# Mutating a minibinder against a DUF4431 domain-containing protein

The target is a DUF4431 domain-containing protein from a Deltaproteobacteria bacterium.

Target sequence: MKTLLALLALLTILPSAGHGQQQGWFHYDPSVSRIQGNLIQVTKYGKPTYGSEPETDEKVEVPILVLPTPIRVRTNPERRDALEPMTNVSFVQLIFPDDPAGNLKKYLDQTIVVSGTLALGRRGGHFTDVVMTVKVVNPTGKPL

Starting binder: DFFELLRAVQANDVEAFERALARFRASVPPKSQLYIDVIDYLLERAPGNPRKRRMLRRFRELFA

In silico complex, binder last:
């Protein structure tokens, strides 16, 4: 554990693509956060049984951002809501409210920078502990 | 830890993979299904690379 923390500290010395947020807390909605990672797409089973009867379930393609360094997310300091803080967030499901089928193919397997609002993934259709409702996607074109 | 394993797979480096794998076992988080799904995604995108596929299958076994 201590050795891993020292390694992470060394990684944060560089002007990182992950920004200063790697060393501090991100905040849930309504804060707008900017995170960077590799975009992948995983198949999950959706309605009606979410995997109990896979042959009858809808197959859904879930876009997930894989973060090179885990982030920490907590309640916005100006809010009274006691949302559960998350301290080891390595996967963030991306939600595209206006384009759910999305033209994500052009961004798969690329490192992208995504801006949006973070929330706890508590409901059906949420497959990561923290999700982001995306506002802006900026492709970098770089692999992991 | 997960990212270190992923880098070794992408570099096709078995020795780096084995070292990272041993460290990851000591700290595997309790939620493992998402790791399996990510590994399966990577397997589907490495059909012509048997070394990478072998590393990914061994990685997957940690969560099975």
């Amino acid at each position: 554990m201590k050795t891993l923390l020292a390694l992470l500290a060394l990684l944060t010395i560089l002007p990182s693509a992950g920004h200063g947020q790697q060393q501090g807390w991100f905040h849930y909605d309504p804060s707008v956060s900017r995170i960077q990672g590799n975009l992948i797409q995983v198949t999950k089973y959706g309605k009606p049984t979410y995997g109990s009867e896979p042959e009858t379930d809808e197959k859904v393609e879930v876009p997930i951002l894989v973060l090179p360094t885990p982030i920490r997310v907590r309640t916005n300091p100006e809010r009274r809501d006691a949302l559960e803080p998350m301290t080891n967030v390595s996967f963030v499901q991306l939600i595209f409210p206006d384009d759910p089928a999305g033209n994500l193919k052009k961004y798969l397997d690329q490192t992208i920078v995504v801006s949006g609002t973070l929330a706890l993934g508590r409901r059906g259709g949420h497959f990561t502990d923290v999700v982001m409702t995306v506002k802006v996607v900026n492709p970098t074109g770089k692999p992991l | 830890d997960f990212f270190e394993l992923l880098r070794a797979v992408q570099a096709n480096d078995v020795e780096a993979f084995e070292r990272a794998l041993a460290r990851f076992r000591a700290s595997v988080p309790p939620k493992s299904q998402l790791y399996i799904d990510v590994i399966d995604y990577l397997l589907e995108r490495a059909p012509g690379n048997p070394r990478k596929r072998r590393m990914l299958r061994r990685f997957r076994e940690l969560f099975a």

All structures and outcomes here come from computed predictions, not from measurements of binding.

## The binder's helices and loops

What does F3V/D37I/V38I do to the starting binder, which has no reliable placement on the target? F3 lies in helix 1, and D37 and V38 in helix 3.

Prediction: The mutant is predicted to be damaging. It also lacks a reliable placement, so contacts cannot explain why. The starting binder remains the template, meaning the best design so far, from which each mutant is made and against which it is judged.

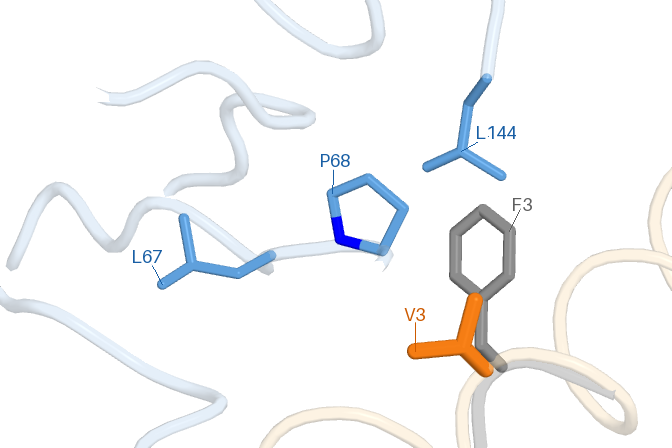
Binder mutation F3V near target L67, P68 and L144, with the old side chain gray, the new one orange and target residues blue. Here and below, any dashes link polar atoms that lie close in one sampled model; the text goes by what most predictions agree on, which may be fewer bonds.

How does Q10R/D37E/V38L fare, adding a positive charge to helix 1 and lengthening two side chains in helix 3?

Prediction: These mutations are damaging, and the binder's position stays uncertain.

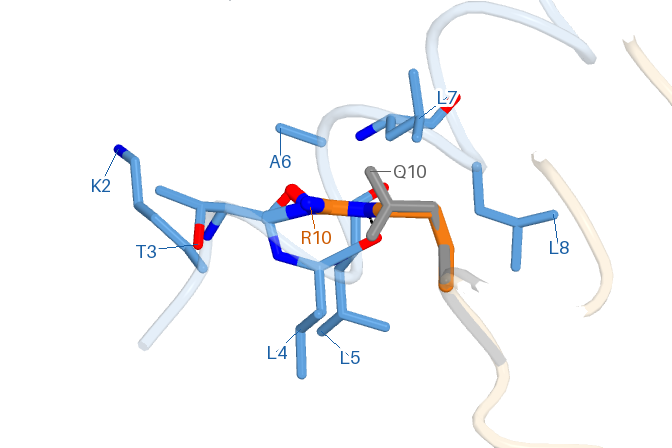
Q10R with target residues K2 to L8, the old binder overlaid on the new pose.

What about F3I/K31H/L34A/Y35M, which replaces aromatic rings in helices 1 and 3, shortens L34 and changes a loop lysine?

Prediction: This combination is damaging too, with no trustworthy contacts to interpret.

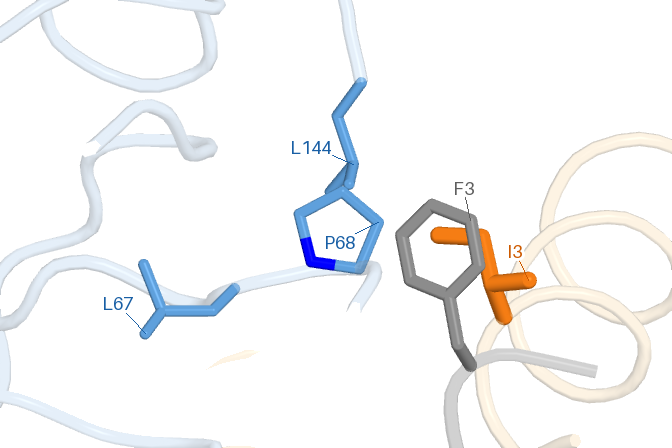
F3I beside target L67, P68 and L144.

What follows from F2L/F3Y/R45F, which alters two phenylalanines in helix 1 and puts a new one in helix 3?

Prediction: The effect is damaging, and no dependable binding mode emerges.

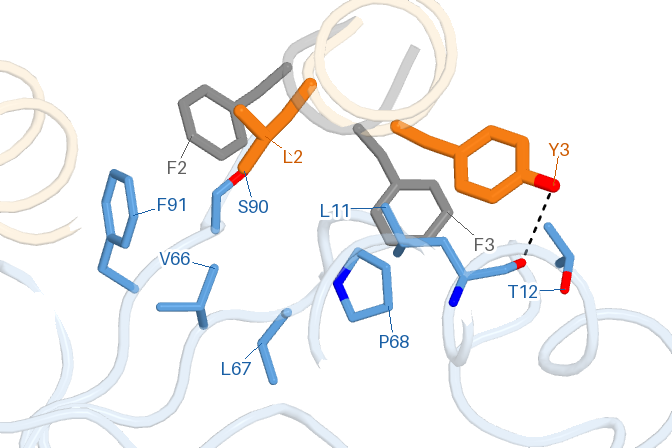
F3Y and F2L with target residues including V66, P68 and F91, the old binder overlaid on the new pose.

Does the loop mutation K31H matter on its own?

Prediction: It is tolerated, leaving the design about level and still without a clear placement. It is not carried forward.

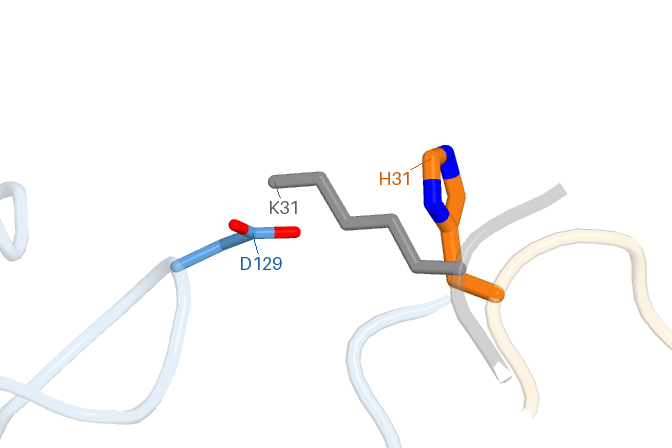
K31H beside target D129.

What happens when L34M/D37V/V38M gives helix 3 two flexible methionines and removes an acid?

Prediction: The set is predicted to be damaging. The modelled complex is too uncertain to suggest a cause.

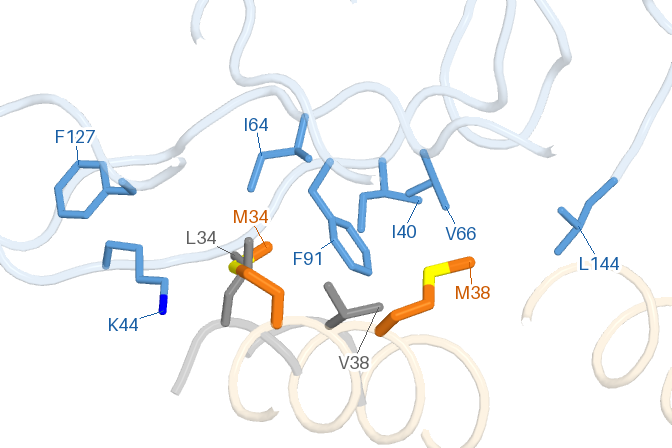
L34M and V38M with target residues including I40, I64, F91 and F127.

How does the binder respond to F3Y/Q10K/V28L/F59L? Helix 1 gains a hydroxyl and a positive charge, while a loop and helix 4 each receive a leucine.

Prediction: This mutant is predicted to be strongly advantageous and becomes the template. The binder now has a well-defined placement, with its Y3 nestled against target N38, V66, L67, P68 and L144. Its K10 grazes target D109, P143 and L144, while L28 and L59 make no consistent contact.

A broad ring with a polar tip plausibly suits this largely nonpolar patch. Still, F3Y also appears in the damaging F2L/F3Y/R45F, and the leucines might act through the binder's fold, so the credit belongs to all four mutations together.

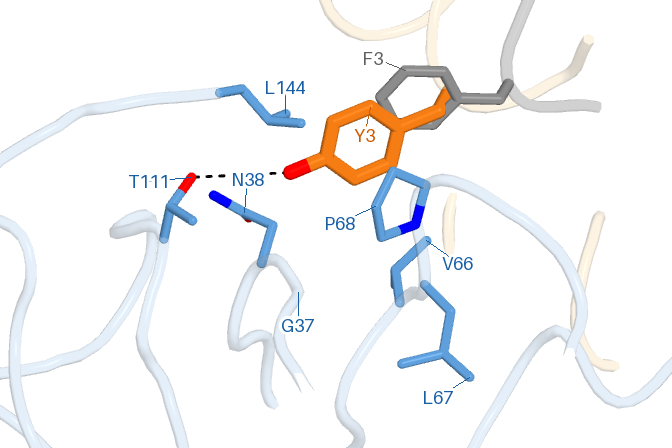
F3Y among target residues including N38, V66, L67, P68 and L144.

## Around target K44, D109 and L144

What is the effect of K10M/Q33M/Y35S/Y41R? Binder K10 makes only glancing contacts. In helix 3, Q33 brushes target K44, Y35 rests on target F91, and Y41 lies against target I40, Q41 and D109, hydrogen-bonding to the last.

Prediction: The result is severely damaging, and the binder can no longer be placed reliably. Losing two contacting tyrosines is a likely cause, though the four mutations cannot be separated.

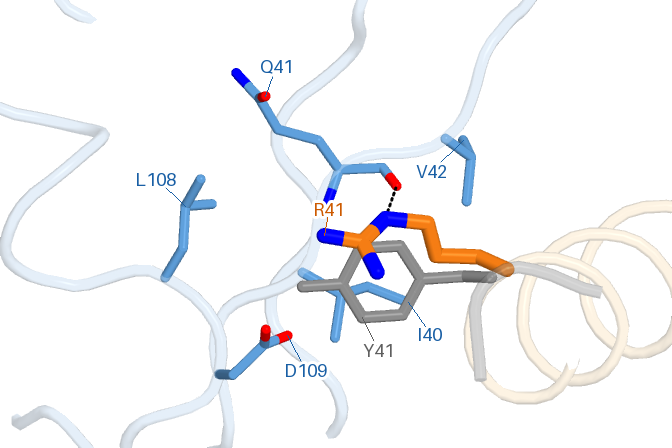
Y41R with target I40, Q41, V42, L108 and D109.

What does R7K/P29V/P30K change? Binder R7, in helix 1, leans on target L144, and both loop prolines lightly touch target N88.

Prediction: It is predicted to be damaging. K7 only skims target L144, and neither new loop residue holds a contact. Lysine may offer less packing surface than arginine, and removing prolines may loosen the loop.

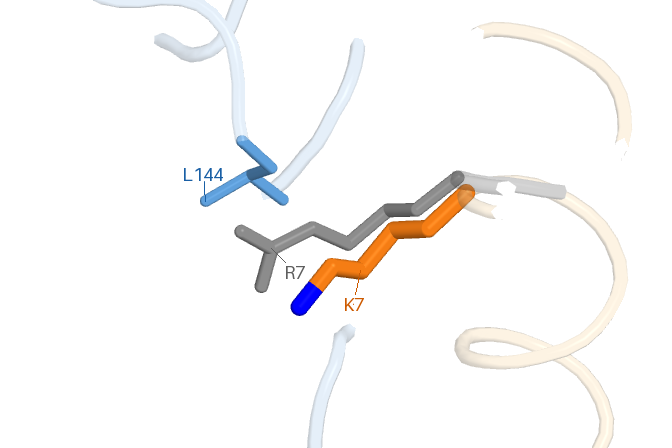
R7K beside target L144.

How does D1S/S27N/Q33E compare? Binder D1, at the chain's start, grazes target P68, loop residue S27 has no regular partner, and Q33 just reaches target K44.

Prediction: The mutant is advantageous, and all three mutations enter the template. E33 forms a salt bridge with target K44, while S1 still grazes target P68 and N27 has no lasting contact. The new charge pair is the most evident explanation, although Q33E is not tested alone.

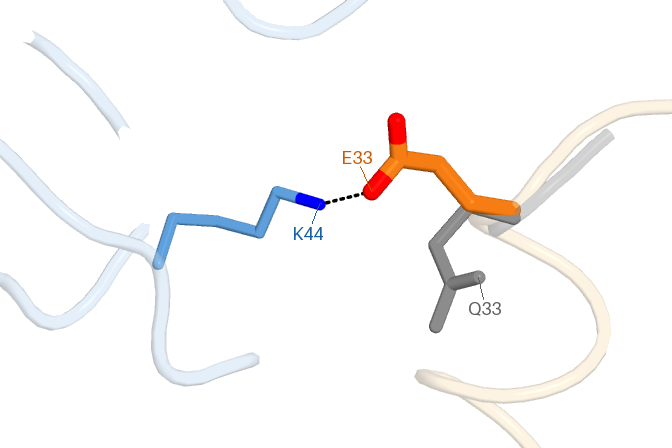
Q33E beside target K44.

What comes of R7D/E33D/R45H? Binder R7 rests on target L144, while E33 and R45, both in helix 3, form salt bridges with target K44 and D109 respectively.

Prediction: These changes are highly damaging and leave the binding mode unresolved. Aspartate has less reach than glutamate, histidine is mostly uncharged at neutral pH, and R7D reverses a charge. Any of these could contribute.

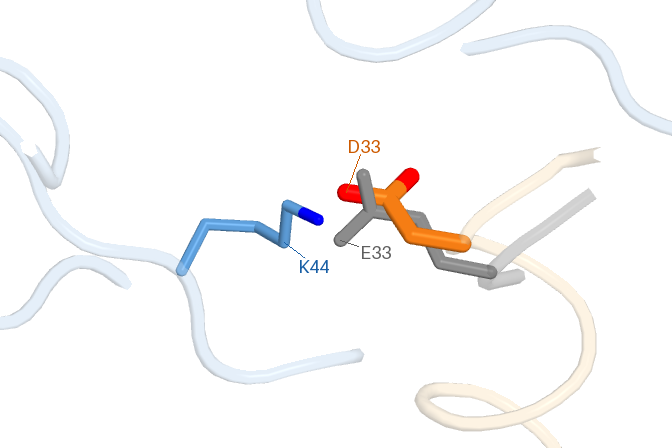
E33D beside target K44.

## The aromatic contacts and their neighbors

What happens when Y35E alone puts an acid in place of the binder ring that lies on target F91?

Prediction: This single mutation is predicted to be strongly damaging. E35 still touches target F91, but binder E33 loses its salt bridge to target K44. A new hydrogen bond from binder K10 to the backbone of target D109 does not compensate. A carboxylate is probably a poor partner for the nonpolar face of phenylalanine, so a contact can persist while its chemistry worsens.

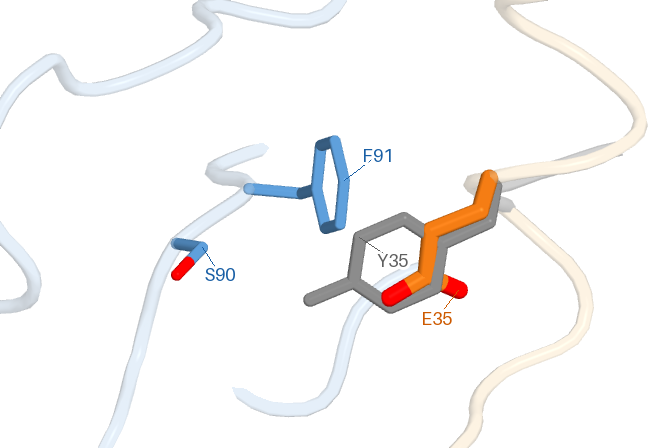
Y35E with target S90 and F91.

Where does R7Q/N27D/L28I lead? Of these binder residues only R7 has a consistent partner, target L144; the other two sit in a loop.

Prediction: The outcome is severely damaging. None of the new residues keeps hold of the target, and three other contacts disappear: binder Y3 with target L144, binder P30 with target N88, and binder L34 with target T128. The shorter glutamine, an altered loop shape or both may disturb how the binder sits.

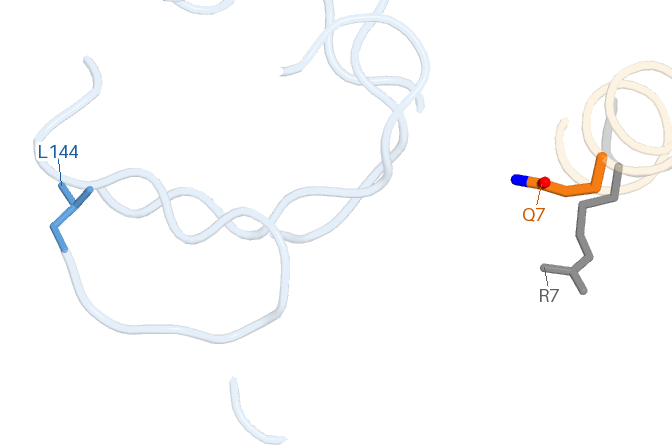
R7Q beside target L144.

How does Y3H/R7K/P30R turn out? Binder Y3 covers the patch around target V66 and P68, R7 meets target L144, and P30 sits against target N88.

Prediction: It is strongly damaging, and the binder shifts on the target. H3 retains only target P68, packing against it and hydrogen-bonding to its backbone. K7 and R30 make no stable contact, although binder K31 gains a salt bridge with target D129. The new polar bonds seem not to repay the lost packing.

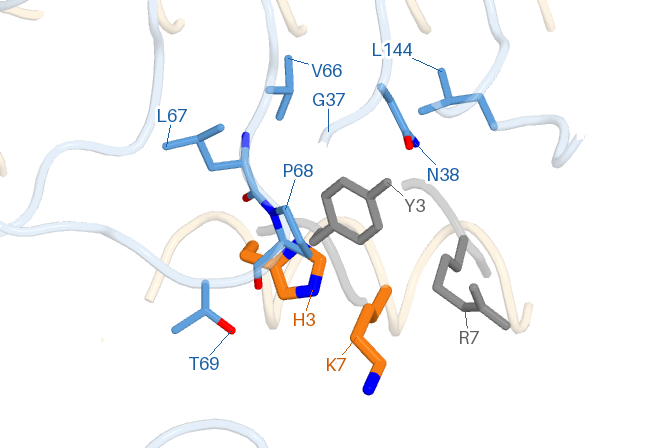
Y3H and R7K with target residues including N38, V66, P68 and L144.

What if F2W/Y35L/Y41H changes several aromatic residues at once? Binder F2 and Y35 both contact target F91, while Y41 spans target I40, Q41 and D109.

Prediction: The mutant is predicted to be highly damaging, with no credible placement left. Side-chain size and shape may matter at these sites, but there are no reliable contacts to show which change is responsible.

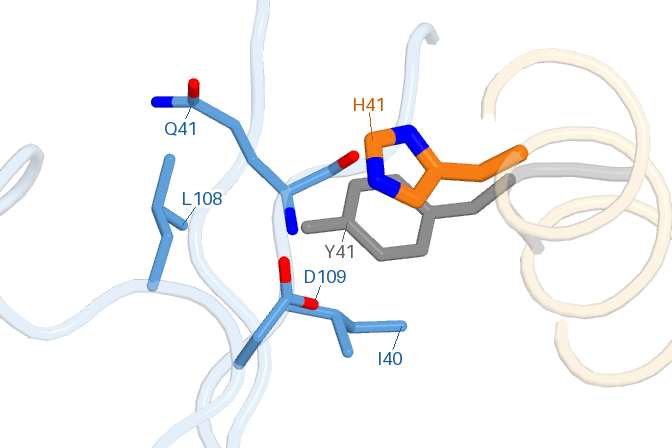
Y41H with target I40, Q41, L108 and D109, the mutant overlaid on the template's pose.

And what of F2M/K10S/Y41N? Binder F2 lies on target F91, K10 skims target D109, P143 and L144, and Y41 provides both packing and a hydrogen bond to target D109.

Prediction: This set is also strongly damaging. M2 moves to target V66, and S10 only brushes target D109. N41 lies against target Q41 and V42 and bonds to the Q41 backbone, giving up target I40 and D109.

Elsewhere, binder Y3 exchanges target L144 for G37 and a hydrogen bond to T111, and binder L6 meets target V66. Binder P30 and L34 lose target N88 and T128 respectively. The smaller side chains apparently settle into a less favorable arrangement.

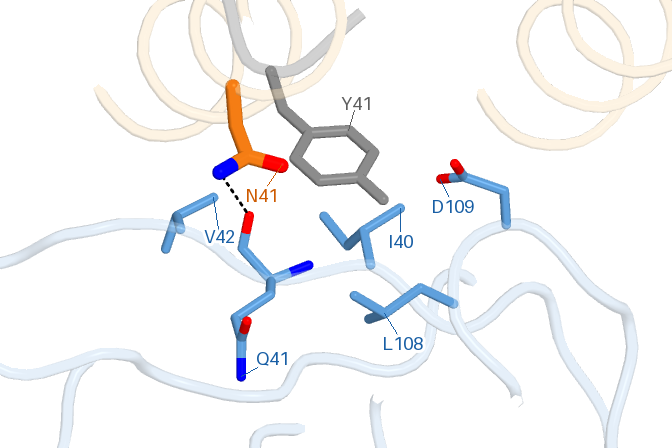
Y41N with target I40, Q41, V42, L108 and D109.

What does Y41K do by itself, replacing the ring that meets target I40, Q41 and D109 with a flexible, positive chain?

Prediction: Lysine is predicted to be damaging here. It keeps target Q41, hydrogen-bonds to target T43 and forms a salt bridge with target E61, but leaves I40 and D109. Binder V38 also loses target F91. Binder Y3 gains target G37 and a hydrogen bond to T111, and binder K10 bonds to the backbone of target D109. Tyrosine's combination of ring packing and hydrogen bonding appears to be worth more than these additions.

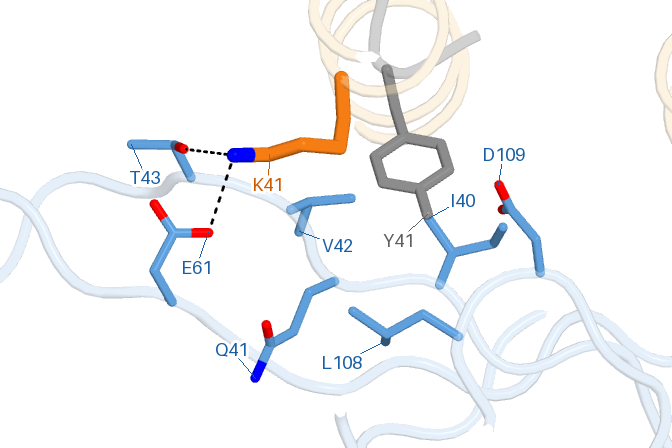
Y41K with target residues including I40, Q41, T43, E61 and D109.

## The surface beside target F91

How does L34M fare alone? The binder's leucine, in helix 3, touches target F91 and T128.

Prediction: The mutation is predicted to be advantageous and joins the template. M34 keeps target F91 and trades T128 for I64 and F127. Its longer, flexible side chain probably fits this hydrophobic cluster better. The same mutation is part of the damaging L34M/D37V/V38M, which shows that a group's result on one template need not describe each member on another.

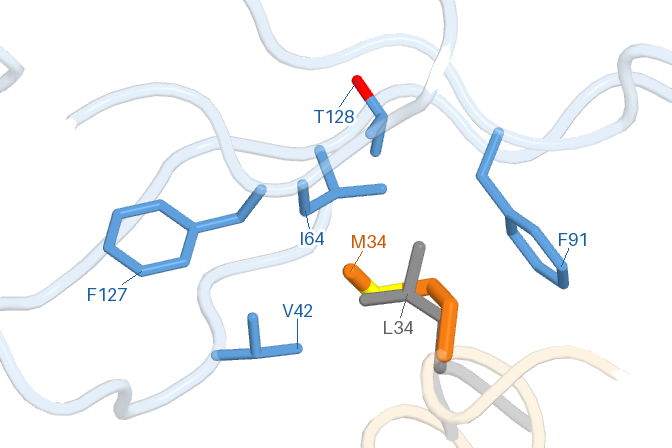
L34M with target V42, I64, F91, F127 and T128.

What does M34V do to the same site, where the binder's methionine contacts target I64, F91 and F127?

Prediction: Valine is damaging, so methionine stays. V34 touches only target F91, probably because it is too short to reach the others. Its lower preference for helices may add to the cost.

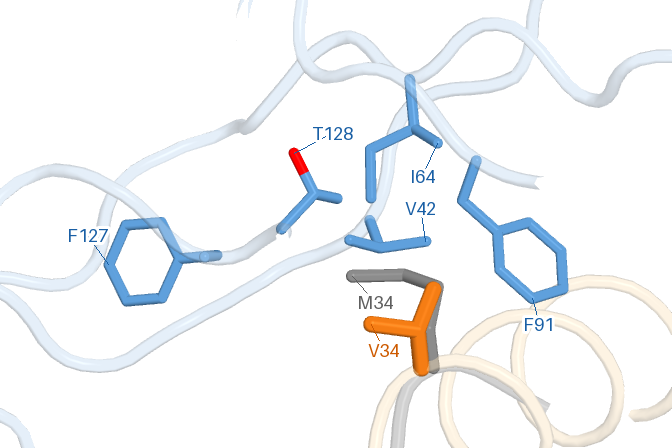
M34V with target V42, I64, F91, F127 and T128.

## The whole interface

The best design carries D1S/F3Y/Q10K/S27N/V28L/Q33E/L34M/F59L. Together these mutations are predicted to be strongly advantageous over the start, and the interface is modelled with confidence.

Final binder: SFYELLRAVKANDVEAFERALARFRANLPPKSEMYIDVIDYLLERAPGNPRKRRMLRRLRELFA

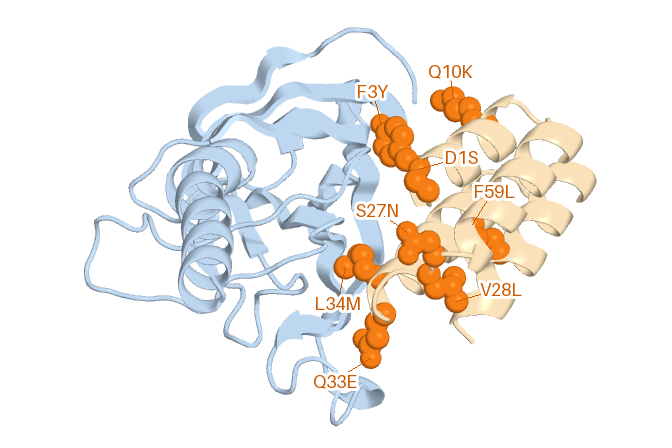
The final complex, with the target pale blue, the binder pale orange and side chains that differ from the start as orange spheres.

The predictions favor a binder that presents helices 1 and 3 to this target. In helix 1, they favor tyrosine at position 3 against target N38, V66, L67, P68 and L144, supported by binder F2 on target F91 and binder R7 and K10 on target L144. Every mutant replacing R7 is damaging, though all the evidence for this helix comes from combined mutations.

Single mutations give firmer evidence in helix 3. Position 34 favors a long, flexible hydrophobic chain that reaches target I64, F91 and F127, with methionine ahead of leucine and valine. Position 35 favors tyrosine over an acid beside target F91. Position 41 favors tyrosine, which lies against target I40 and Q41 and hydrogen-bonds to D109. Between the tyrosines, binder V38 contacts target I40 and F91.

Complementary charges flank this packing: binder E33 and D37 pair with target K44, and binder R45 with target D109. In the loop, binder P30 rests on target N88.

The predictions argue against charge at binder positions 35 and 41 and a short side chain at 34. Less directly, they discourage shrinking Y3 or replacing R7, the loop prolines or the salt-bridging residues. New polar bonds do not rescue the mutants that give up the modelled aromatic packing.